Client: The target is a Coat F domain-containing protein from Bacillaceae.

Target sequence: MSDETKESLLIETVKTQHAILELLNSSLLETIKHQKSLPKDEQNQDLVHFSEQMRTVVARKPKLKNNYQKLNDQYGLSFND

Starting antibody Fv, numbered sequentially along each chain: VH: EVQLQQSGAELVKPGASVKLSCTASGFTFTNDQFHWVKQRPEQGLEWIGRIWLDDGVTKYDPKFQGKATITADTSSNSAYLQLSSLTSEDTAVYYCSRPKEDSSFAYWGQGTLVTVSA VL: DIQMTQSPSSLSASLGGKVTITCKASQDVYGWLAWYQHKPGKGPRLLIHYADKLAPGIPSRFSGSGSGRDYSFSISNLEPEDIATYYCLQDYLSATFGGGTKLEIK

This is the structural model for those sequences.
């Protein structure tokens, strides 16, 4: 496998992982949105709290932001086609 | 505390070039990026581009391709912005900026006024 | 190449009131959207990062929300020092400022 083929495979893998993380983030956001649309006494506050904590972990890792920007600058990595 | 010190104001003629500097000081673990931002009163803020201090990789907004060249000197923790073929449209305040960890541009220099006048 | 459309370009409001400013990106920016305050003679000031997180030292009367391509920023309990121009910034892979919103307080 050539070095160029290995780079292509790694980039495709990163794009797939990014899509999975964004699906998880969207699902957590919809869970929060649904709970907050309920009357206050029907809301599951533990679920809201857990979902908010998980969304922060899924969406906000500092190294991922910097790494994505570096990969864009050096290799043209993009998640929007 | 991280501080960004920029070079002084420039008065330059059309067609010339100018090179601005930005030096980071203070101890902290920080992102290795330097960004440059142009500010004109009528046009607002415009991102020019960034450089990675560790290896000099750059990215530019397409509007500044050919106009701006960003370089860095790792040993002095400095970045530079060179503007070529100056016109009156280049008259602006130029800021350097750096992100803090996972934030957006959190640290800002004091700005450098470039005035292009015949 | 991501375009940012910020609305409105200017607005006027009363002390103690509330204002809301919006930004729309031409593509998904995945929550990597910040809000800045800019006053004449000073450098920009980061207010909100990652769509809804207050920067250190910023009062809670500033808030942000949104996802995907659509983002909002609000200031409640308006004070005289809030007279400024406000900008969104997407900094996902590249960076693009919105066109700005001049806020006046009567």
């Amino acid at each position: 496998m050539s070095d160029e083929t290995k780079e292509s495979l790694l980039i495709e893998t990163v794009k797939t992982q990014h899509a999975i993380l964004e699906l998880l983030n969207s699902s957590l956001l919809e869970t929060i949105k649904h709970q907050k649309s309920l009357p206050k006494d029907e809301q599951n506050q533990d679920l809201v709290h857990f979902s908010e904590q998980m969304r922060t972990v899924v969406a906000r890792k500092p190294k991922l932001k910097n790494n994505y920007q570096k990969l864009n600058d050096q290799y043209g990595l993009s998640f929007n086609d | 505390e991280v501080q960004l010190q920029q070079s002084g104001a420039e008065l330059v003629k059309p067609g010339a070039s100018v090179k601005l500097s930005c030096t980071a000081s203070g101890f902290t673990f920080t992102n290795d990026q330097f960004h440059w931002v142009k500010q004109r009163p009528e046009q607002g803020l415009e991102w020019i581009g960034r450089i990675w201090l560790d290896d000099g990789v750059t990215k530019y907004d397409p509007k500044f391709q050919g106009k701006a060249t960003i370089t860095a000197d790792t040993s002095s923790n400095s970045a530079y912005l060179q503007l070529s073929s100056l016109t009156s449209e280049d008259t602006a305040v130029y800021y350097c900026s750096r992100p803090k960890e996972d934030s957006s541009f959190a640290y800002w220099g004091q700005g450098t006024l470039v005035t292009v006048s015949a | 190449d991501i375009q940012m459309t910020q609305s409105p370009s200017s607005l006027s409001a009363s002390l103690g009131g509330k204002v809301t400013i919006t930004c729309k990106a031409s593509q998904d920016v995945y929550g990597w959207l910040a809000w800045y305050q800019h006053k004449p003679g000073k450098g920009p000031r980061l207010l909100i990062h990652y769509a809804d997180k207050l920067a250190p030292g910023i009062p809670s009367r500033f808030s942000g929300s949104g996802s995907g391509r659509d983002y909002s920023f609000s200031i409640s309990n308006l004070e005289p020092e809030d007279i400024a121009t406000y900008y969104c910034l997407q900094d996902y892979l590249s960076a693009t400022f919105g066109g700005g919103t001049k806020l006046e307080i009567k």

Consultant: All structures and binding outcomes here are predictions from modelled complexes, not measurements.

Client: HC Asp102 rests on target Pro62, and LC Leu93 on target Tyr68, Asn72 and Phe79. Would HC Asp102Glu + LC Leu93Ile disrupt binding?

Consultant: No, predicted binding looks undisturbed. Both new residues keep those contacts, and LC Ile93 adds target Asn80. Preserving charge and hydrophobicity probably explains the tolerance. The starting design remains the running best.

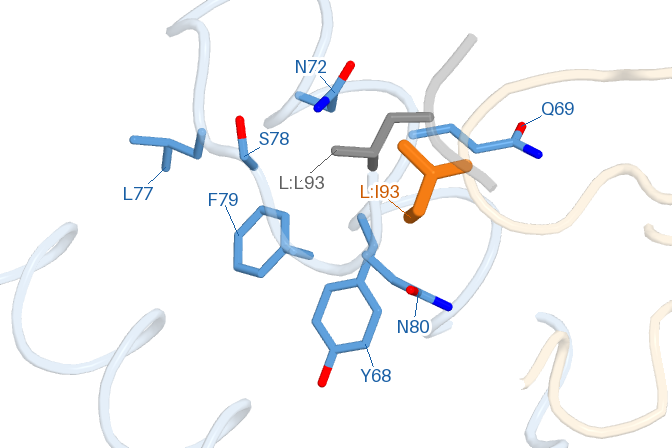
LC Leu93Ile near target Tyr68, Asn72 and Phe79, with the old side chain gray, the new one orange and target residues blue. The close-ups each come from a single predicted structure, whose polar contacts are dashed; the text follows the consensus of the predictions, so the two can differ.

Client: HC Ser103 grazes target Lys65, and LC Lys53 lies against target Arg60. If HC Ser103Asp + LC Lys53Ile were the only difference, would binding remain the same?

Consultant: No, it is predicted to increase, making this the running best. HC Asp103 forms a salt bridge with target Arg60, while LC Ile53 just brushes target Arg55 and Thr56. Either the bridge or removing a positive charge beside two arginines could help.

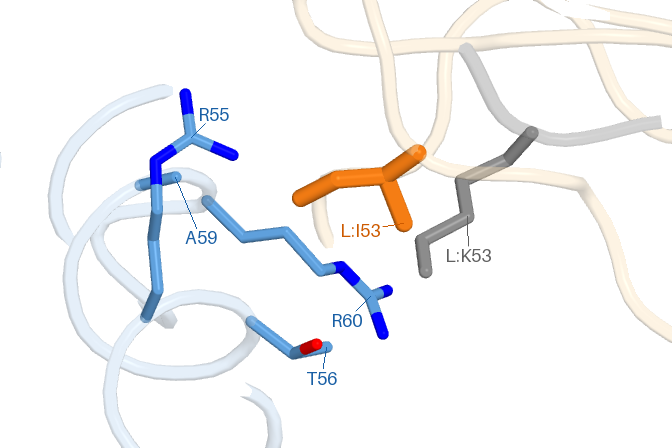
LC Lys53Ile beside target Arg55, Thr56 and Arg60.

Client: LC Trp32 contacts target Lys65 and Tyr68, LC Tyr50 target Ala59, and LC Leu93 target Tyr68 and Asn72. Does LC Trp32Phe + LC Tyr50Phe + LC Leu93Phe improve binding?

Consultant: No, modelled binding stays about the same, so the running best stands. LC Phe32 keeps only target Lys65, LC Phe50 shifts to target Arg60, and LC Phe93 adds target Ser78. These sites seem to accept other hydrophobic rings without net gain.

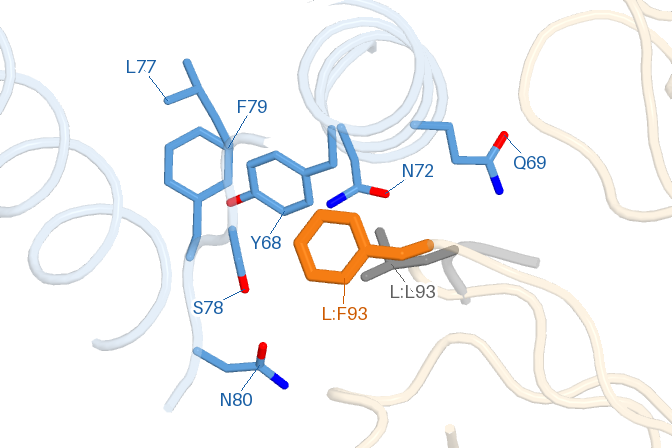
LC Leu93Phe near target Tyr68, Asn72 and Ser78.

Client: HC Asn31 hydrogen-bonds to target Asn66, while HC Arg50 touches target Gln69 and pairs with target Asp73. I need something at least as good as the running best. Does HC Asn31Ser + HC Arg50Trp clear that bar?

Consultant: No, it is predicted to fall far short, with no reliable placement on the target. Tryptophan is bulky and cannot supply the salt bridge, a plausible cause, though the shortened HC Ser31 may contribute.

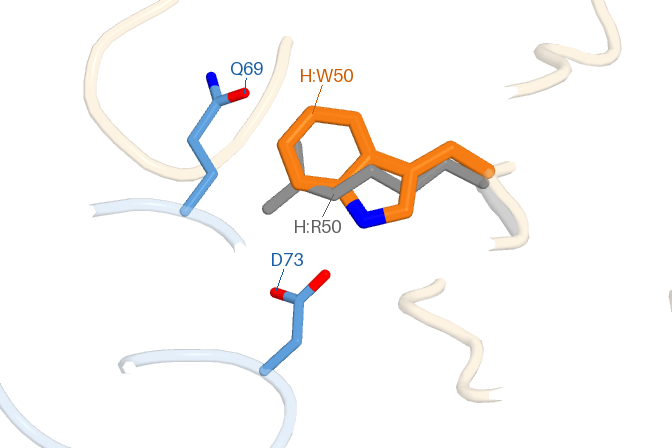
HC Arg50Trp, overlaid on the earlier design's pose, near target Gln69 and Asp73.

Client: HC Asp102 touches target Pro62 and Lys63, hydrogen-bonding to the latter's backbone, and HC Asp103 pairs with target Arg60. Is HC Asp102Gly + HC Asp103Gln favourable?

Consultant: Yes, the prediction is favourable, and this becomes the running best. The HC Gly102 backbone hydrogen-bonds to target Lys65, which HC Gln103 barely reaches. Glycine may let the loop settle more comfortably, though neither substitution is isolated. The salt bridge to target Arg60 appears dispensable.

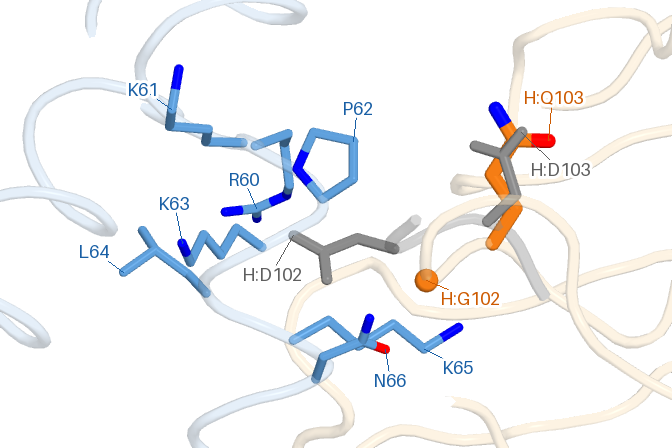
HC Asp102Gly + HC Asp103Gln along the target stretch from Arg60 to Asn66.

Client: HC Gln33 hydrogen-bonds to target Gln69, and HC Val57 nestles against target Lys70, Asp73 and Gln74. Would HC Gln33His + HC Val57Arg disrupt binding?

Consultant: Yes, predicted binding weakens. HC His33 only grazes target Asn66, HC Arg57 keeps just target Gln74, and HC Asp55 loses its salt bridge to target Lys70. A long, positive side chain may fit poorly beside that lysine, and the lost hydrogen bond could matter too.

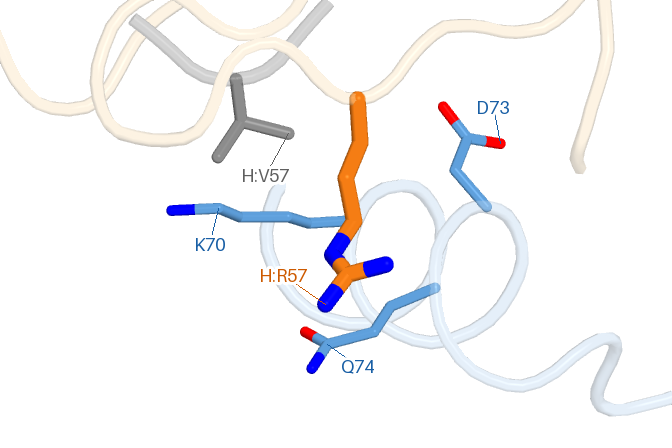
HC Val57Arg near target Lys70, Asp73 and Gln74.

Client: LC Asp91 forms a salt bridge with target Lys65 and, like HC Gln33, a hydrogen bond with target Gln69. With only HC Gln33Asn + LC Asp91Ser changed, would binding hold steady?

Consultant: No, it is expected to decrease. The shorter HC Asn33 scarcely reaches target Gln69. LC Ser91 keeps the backbone bond to that residue but offers target Lys65 only a hydrogen bond. Lost reach and lost charge are both plausible costs.

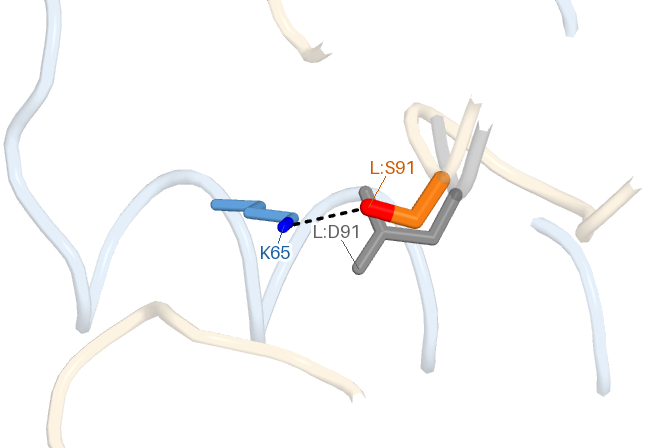
LC Asp91Ser beside target Lys65.

Client: LC Tyr92 hydrogen-bonds to target His18 and, through its backbone, target Gln69, and touches target Asn80. LC Leu93 meets target Tyr68 and Asn72. Does LC Tyr92Ile + LC Leu93Tyr bind better?

Consultant: No, it is predicted to bind worse. LC Tyr93 keeps its packing and adds target Ser78 and a hydrogen bond to the backbone of target Phe79, but LC Ile92 loses both hydrogen bonds. Since LC position 93 has tolerated a ring, losing LC Tyr92 is the likelier cause.

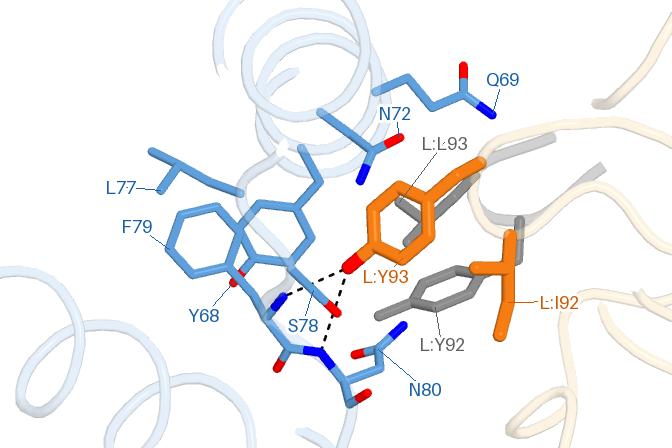
LC Tyr92Ile + LC Leu93Tyr near target Tyr68, Gln69, Phe79 and Asn80.

Client: HC Asp55 pairs with target Lys70, HC Lys59 engages target Asn72 and Asp73, and LC Gly31 has no steady contact. Does HC Asp55Glu + HC Lys59Thr + LC Gly31Gln at least match the running best?

Consultant: No, it falls short in the prediction. Hydrogen bonds form from HC Glu55 to target Gln74, HC Thr59 to target Asp73, and LC Gln31 to target Asn25 and Arg55. They apparently cannot replace the salt bridges lost at target Lys70 and Asp73.

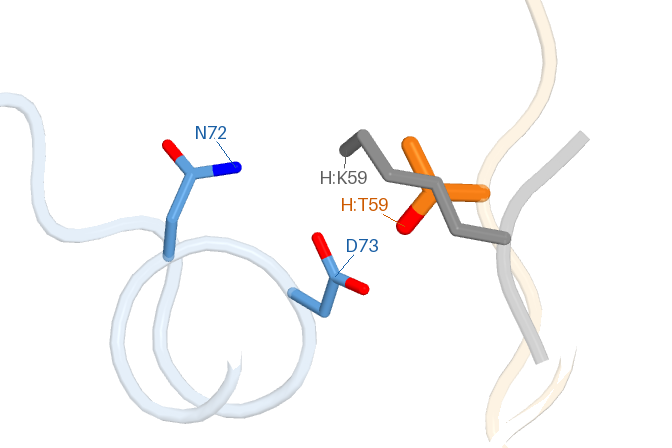
HC Lys59Thr beside target Asn72 and Asp73.

Client: HC Phe105 and LC Gly31 lack steady target contacts, while LC Asp52 pairs with target Arg55. Is HC Phe105Leu + LC Gly31Phe + LC Asp52Glu a favourable change?

Consultant: Yes, it is computed to be favourable and becomes the running best. LC Phe31 settles against target Leu29, LC Glu52 retains the salt bridge, and HC Leu105 stays off the interface. The added hydrophobic contact is an attractive explanation, but the three share the credit.

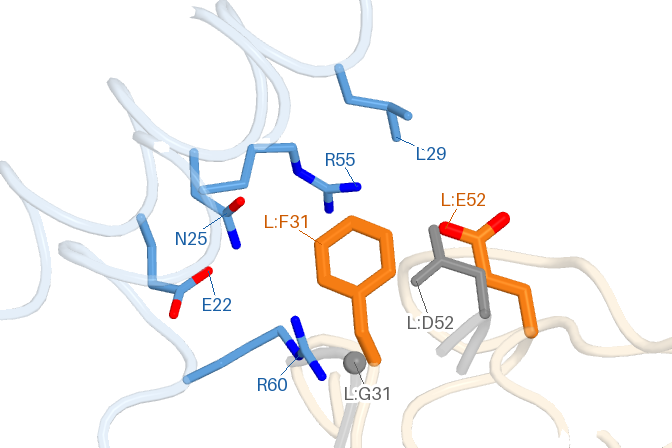
LC Gly31Phe + LC Asp52Glu near target Asn25, Leu29 and Arg55.

Client: LC Tyr30 lies against target His18, Glu22 and Phe79, and LC Leu93 against target Tyr68, Asn72 and Phe79. Would LC Tyr30Ile + LC Leu93Ile disrupt binding?

Consultant: Yes, severely, by prediction. LC Ile93 keeps its contacts, but LC Ile30 barely meets target Glu22, and LC Gln27 loses target Asn80. LC Leu93Ile was tolerated earlier, which suggests the missing tyrosine ring is responsible.

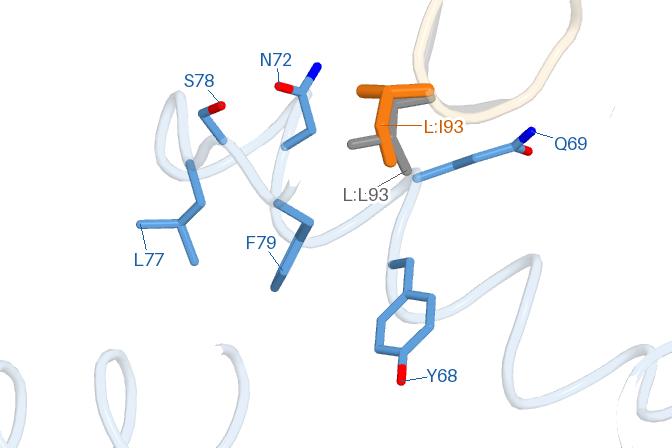
LC Leu93Ile near target Tyr68, Asn72 and Phe79.

Client: HC Glu101 touches target Pro62, LC Phe31 target Leu29, and LC Tyr92 target His18, Tyr68, Gln69 and Phe79. Would HC Glu101Trp + LC Phe31Trp + LC Tyr92Met leave binding unchanged?

Consultant: No, predicted binding drops sharply. HC Trp101 adds target Lys63 and Asn66, and LC Trp31 adds target Asn25 and Ser26, yet LC Met92 retains only target Phe79. Losing the tyrosine's packing and hydrogen bonds probably hurts again, though the tryptophans' bulk may too.

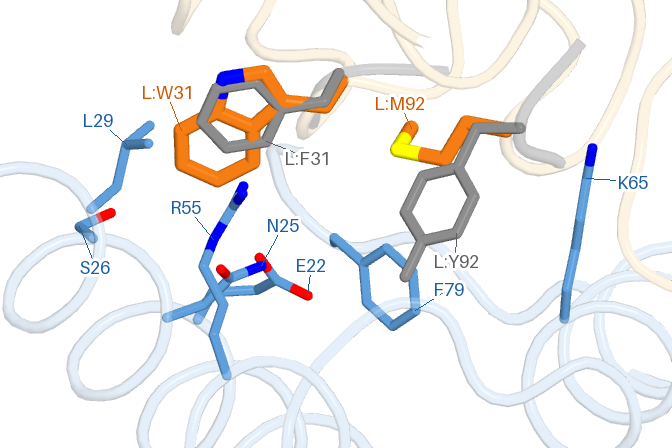
LC Phe31Trp + LC Tyr92Met near target Asn25, Ser26, Leu29 and Phe79.

Client: HC Arg50 pairs with target Asp73 and touches target Gln69; HC Lys59 contacts target Asn72 and Asp73. Does HC Arg50Thr + HC Lys59Asn improve binding?

Consultant: No, it is expected to bind far worse, and no trustworthy complex emerges. Both positive charges beside target Asp73 disappear, probably leaving that acid poorly partnered.

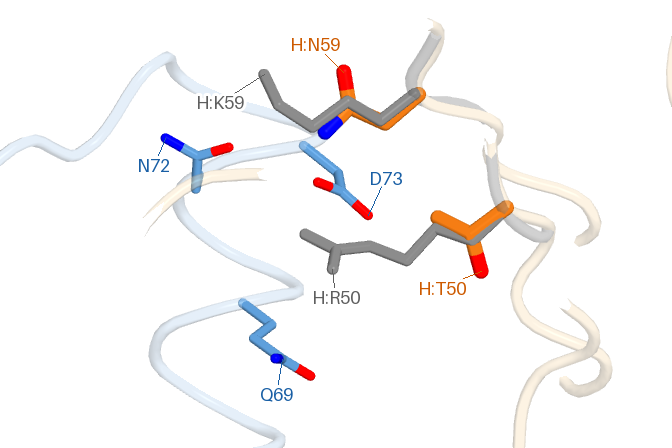
HC Arg50Thr + HC Lys59Asn, overlaid on the earlier design's pose, near target Gln69, Asn72 and Asp73.

Client: LC Tyr30 covers target His18, Glu22 and Phe79, while LC Asp91 bonds to target Lys65 and Gln69. Is LC Tyr30Arg + LC Asp91Gly at least as good as the running best?

Consultant: No, it is predicted to fall well below, with its binding position uncertain. Arginine might complement target Glu22, but that seemingly cannot offset losing both the ring and the salt bridge to target Lys65.

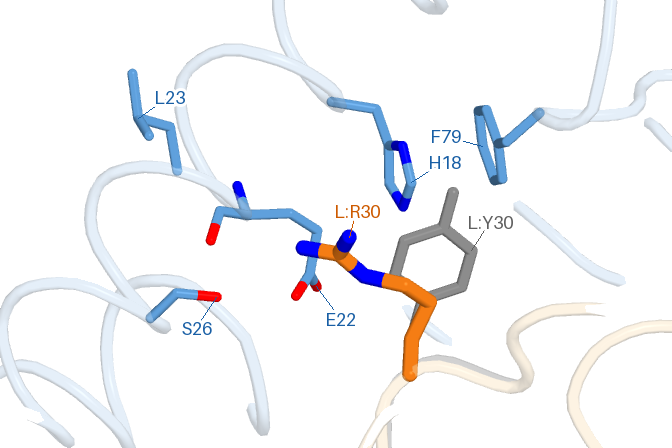
LC Tyr30Arg, overlaid on the earlier design's pose, near target His18, Glu22 and Phe79.

Client: HC Trp52 spans target Asn66, Gln69 and Lys70 and hydrogen-bonds to target Asp73. HC Asp54 pairs with target Lys70, and LC Tyr30 has the same partners as before. Is HC Trp52Ile + HC Asp54Asn + LC Tyr30Val favourable?

Consultant: No, the prediction is strongly unfavourable and yields no convincing pose. Two broad rings and a negative charge vanish together, and any of these losses could contribute.

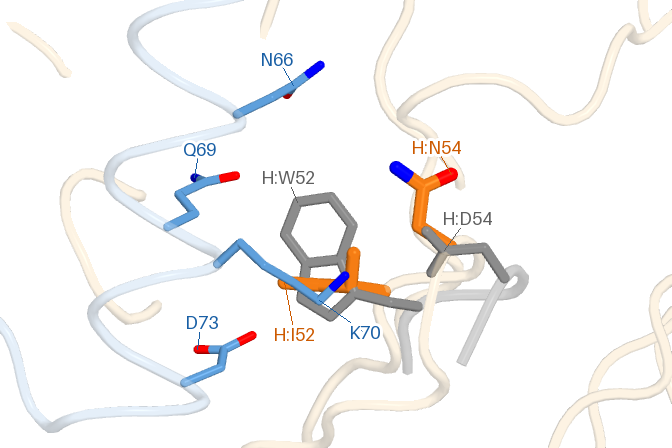
HC Trp52Ile + HC Asp54Asn, overlaid on the earlier design's pose, near target Asn66, Gln69, Lys70 and Asp73.

Client: Which design is best overall?

Consultant: The one carrying HC Asp102Gly + HC Ser103Gln + HC Phe105Leu + LC Gly31Phe + LC Asp52Glu + LC Lys53Ile. It is predicted to bind far better than the start, with a confidently modelled interface.

Its sequence: VH: EVQLQQSGAELVKPGASVKLSCTASGFTFTNDQFHWVKQRPEQGLEWIGRIWLDDGVTKYDPKFQGKATITADTSSNSAYLQLSSLTSEDTAVYYCSRPKEGQSLAYWGQGTLVTVSA VL: DIQMTQSPSSLSASLGGKVTITCKASQDVYFWLAWYQHKPGKGPRLLIHYAEILAPGIPSRFSGSGSGRDYSFSISNLEPEDIATYYCLQDYLSATFGGGTKLEIK

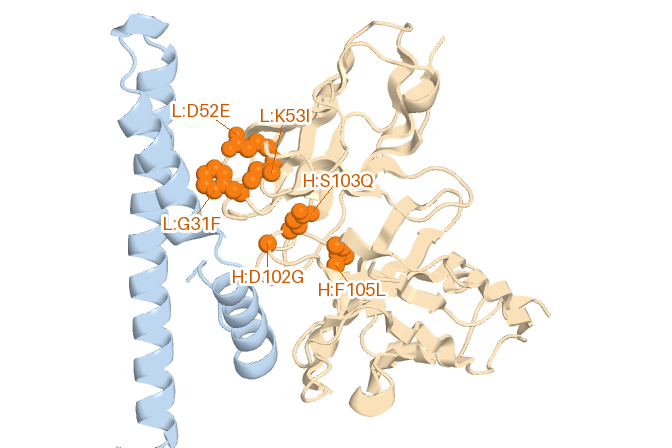
The whole final complex, with the target pale blue, the binder pale orange and side chains differing from the start as orange spheres.

Client: What does this target want from a binder?

Consultant: The predictions favor matched charges: HC Arg50 and HC Lys59 by target Asp73, HC Asp54 and HC Asp55 by target Lys70, LC Asp91 by target Lys65, and an acid at LC position 52 by target Arg55. They favor aromatic rings at HC Trp52, along the target helix, and at LC Tyr30 and LC Tyr92, around target His18 and Phe79. HC Gln33 supplies the reach to target Gln69, with compact HC Val57 nearby.

LC Phe31 against target Leu29 and small, flexible HC Gly102 both accompany predicted gains, while LC position 93 accepts several hydrophobic side chains. Because the substitutions come in groups, these individual roles remain inferences. The predictions argue against stripping those key rings or neutralizing the charges at target Lys65, Lys70 and Asp73, even in exchange for new contacts elsewhere.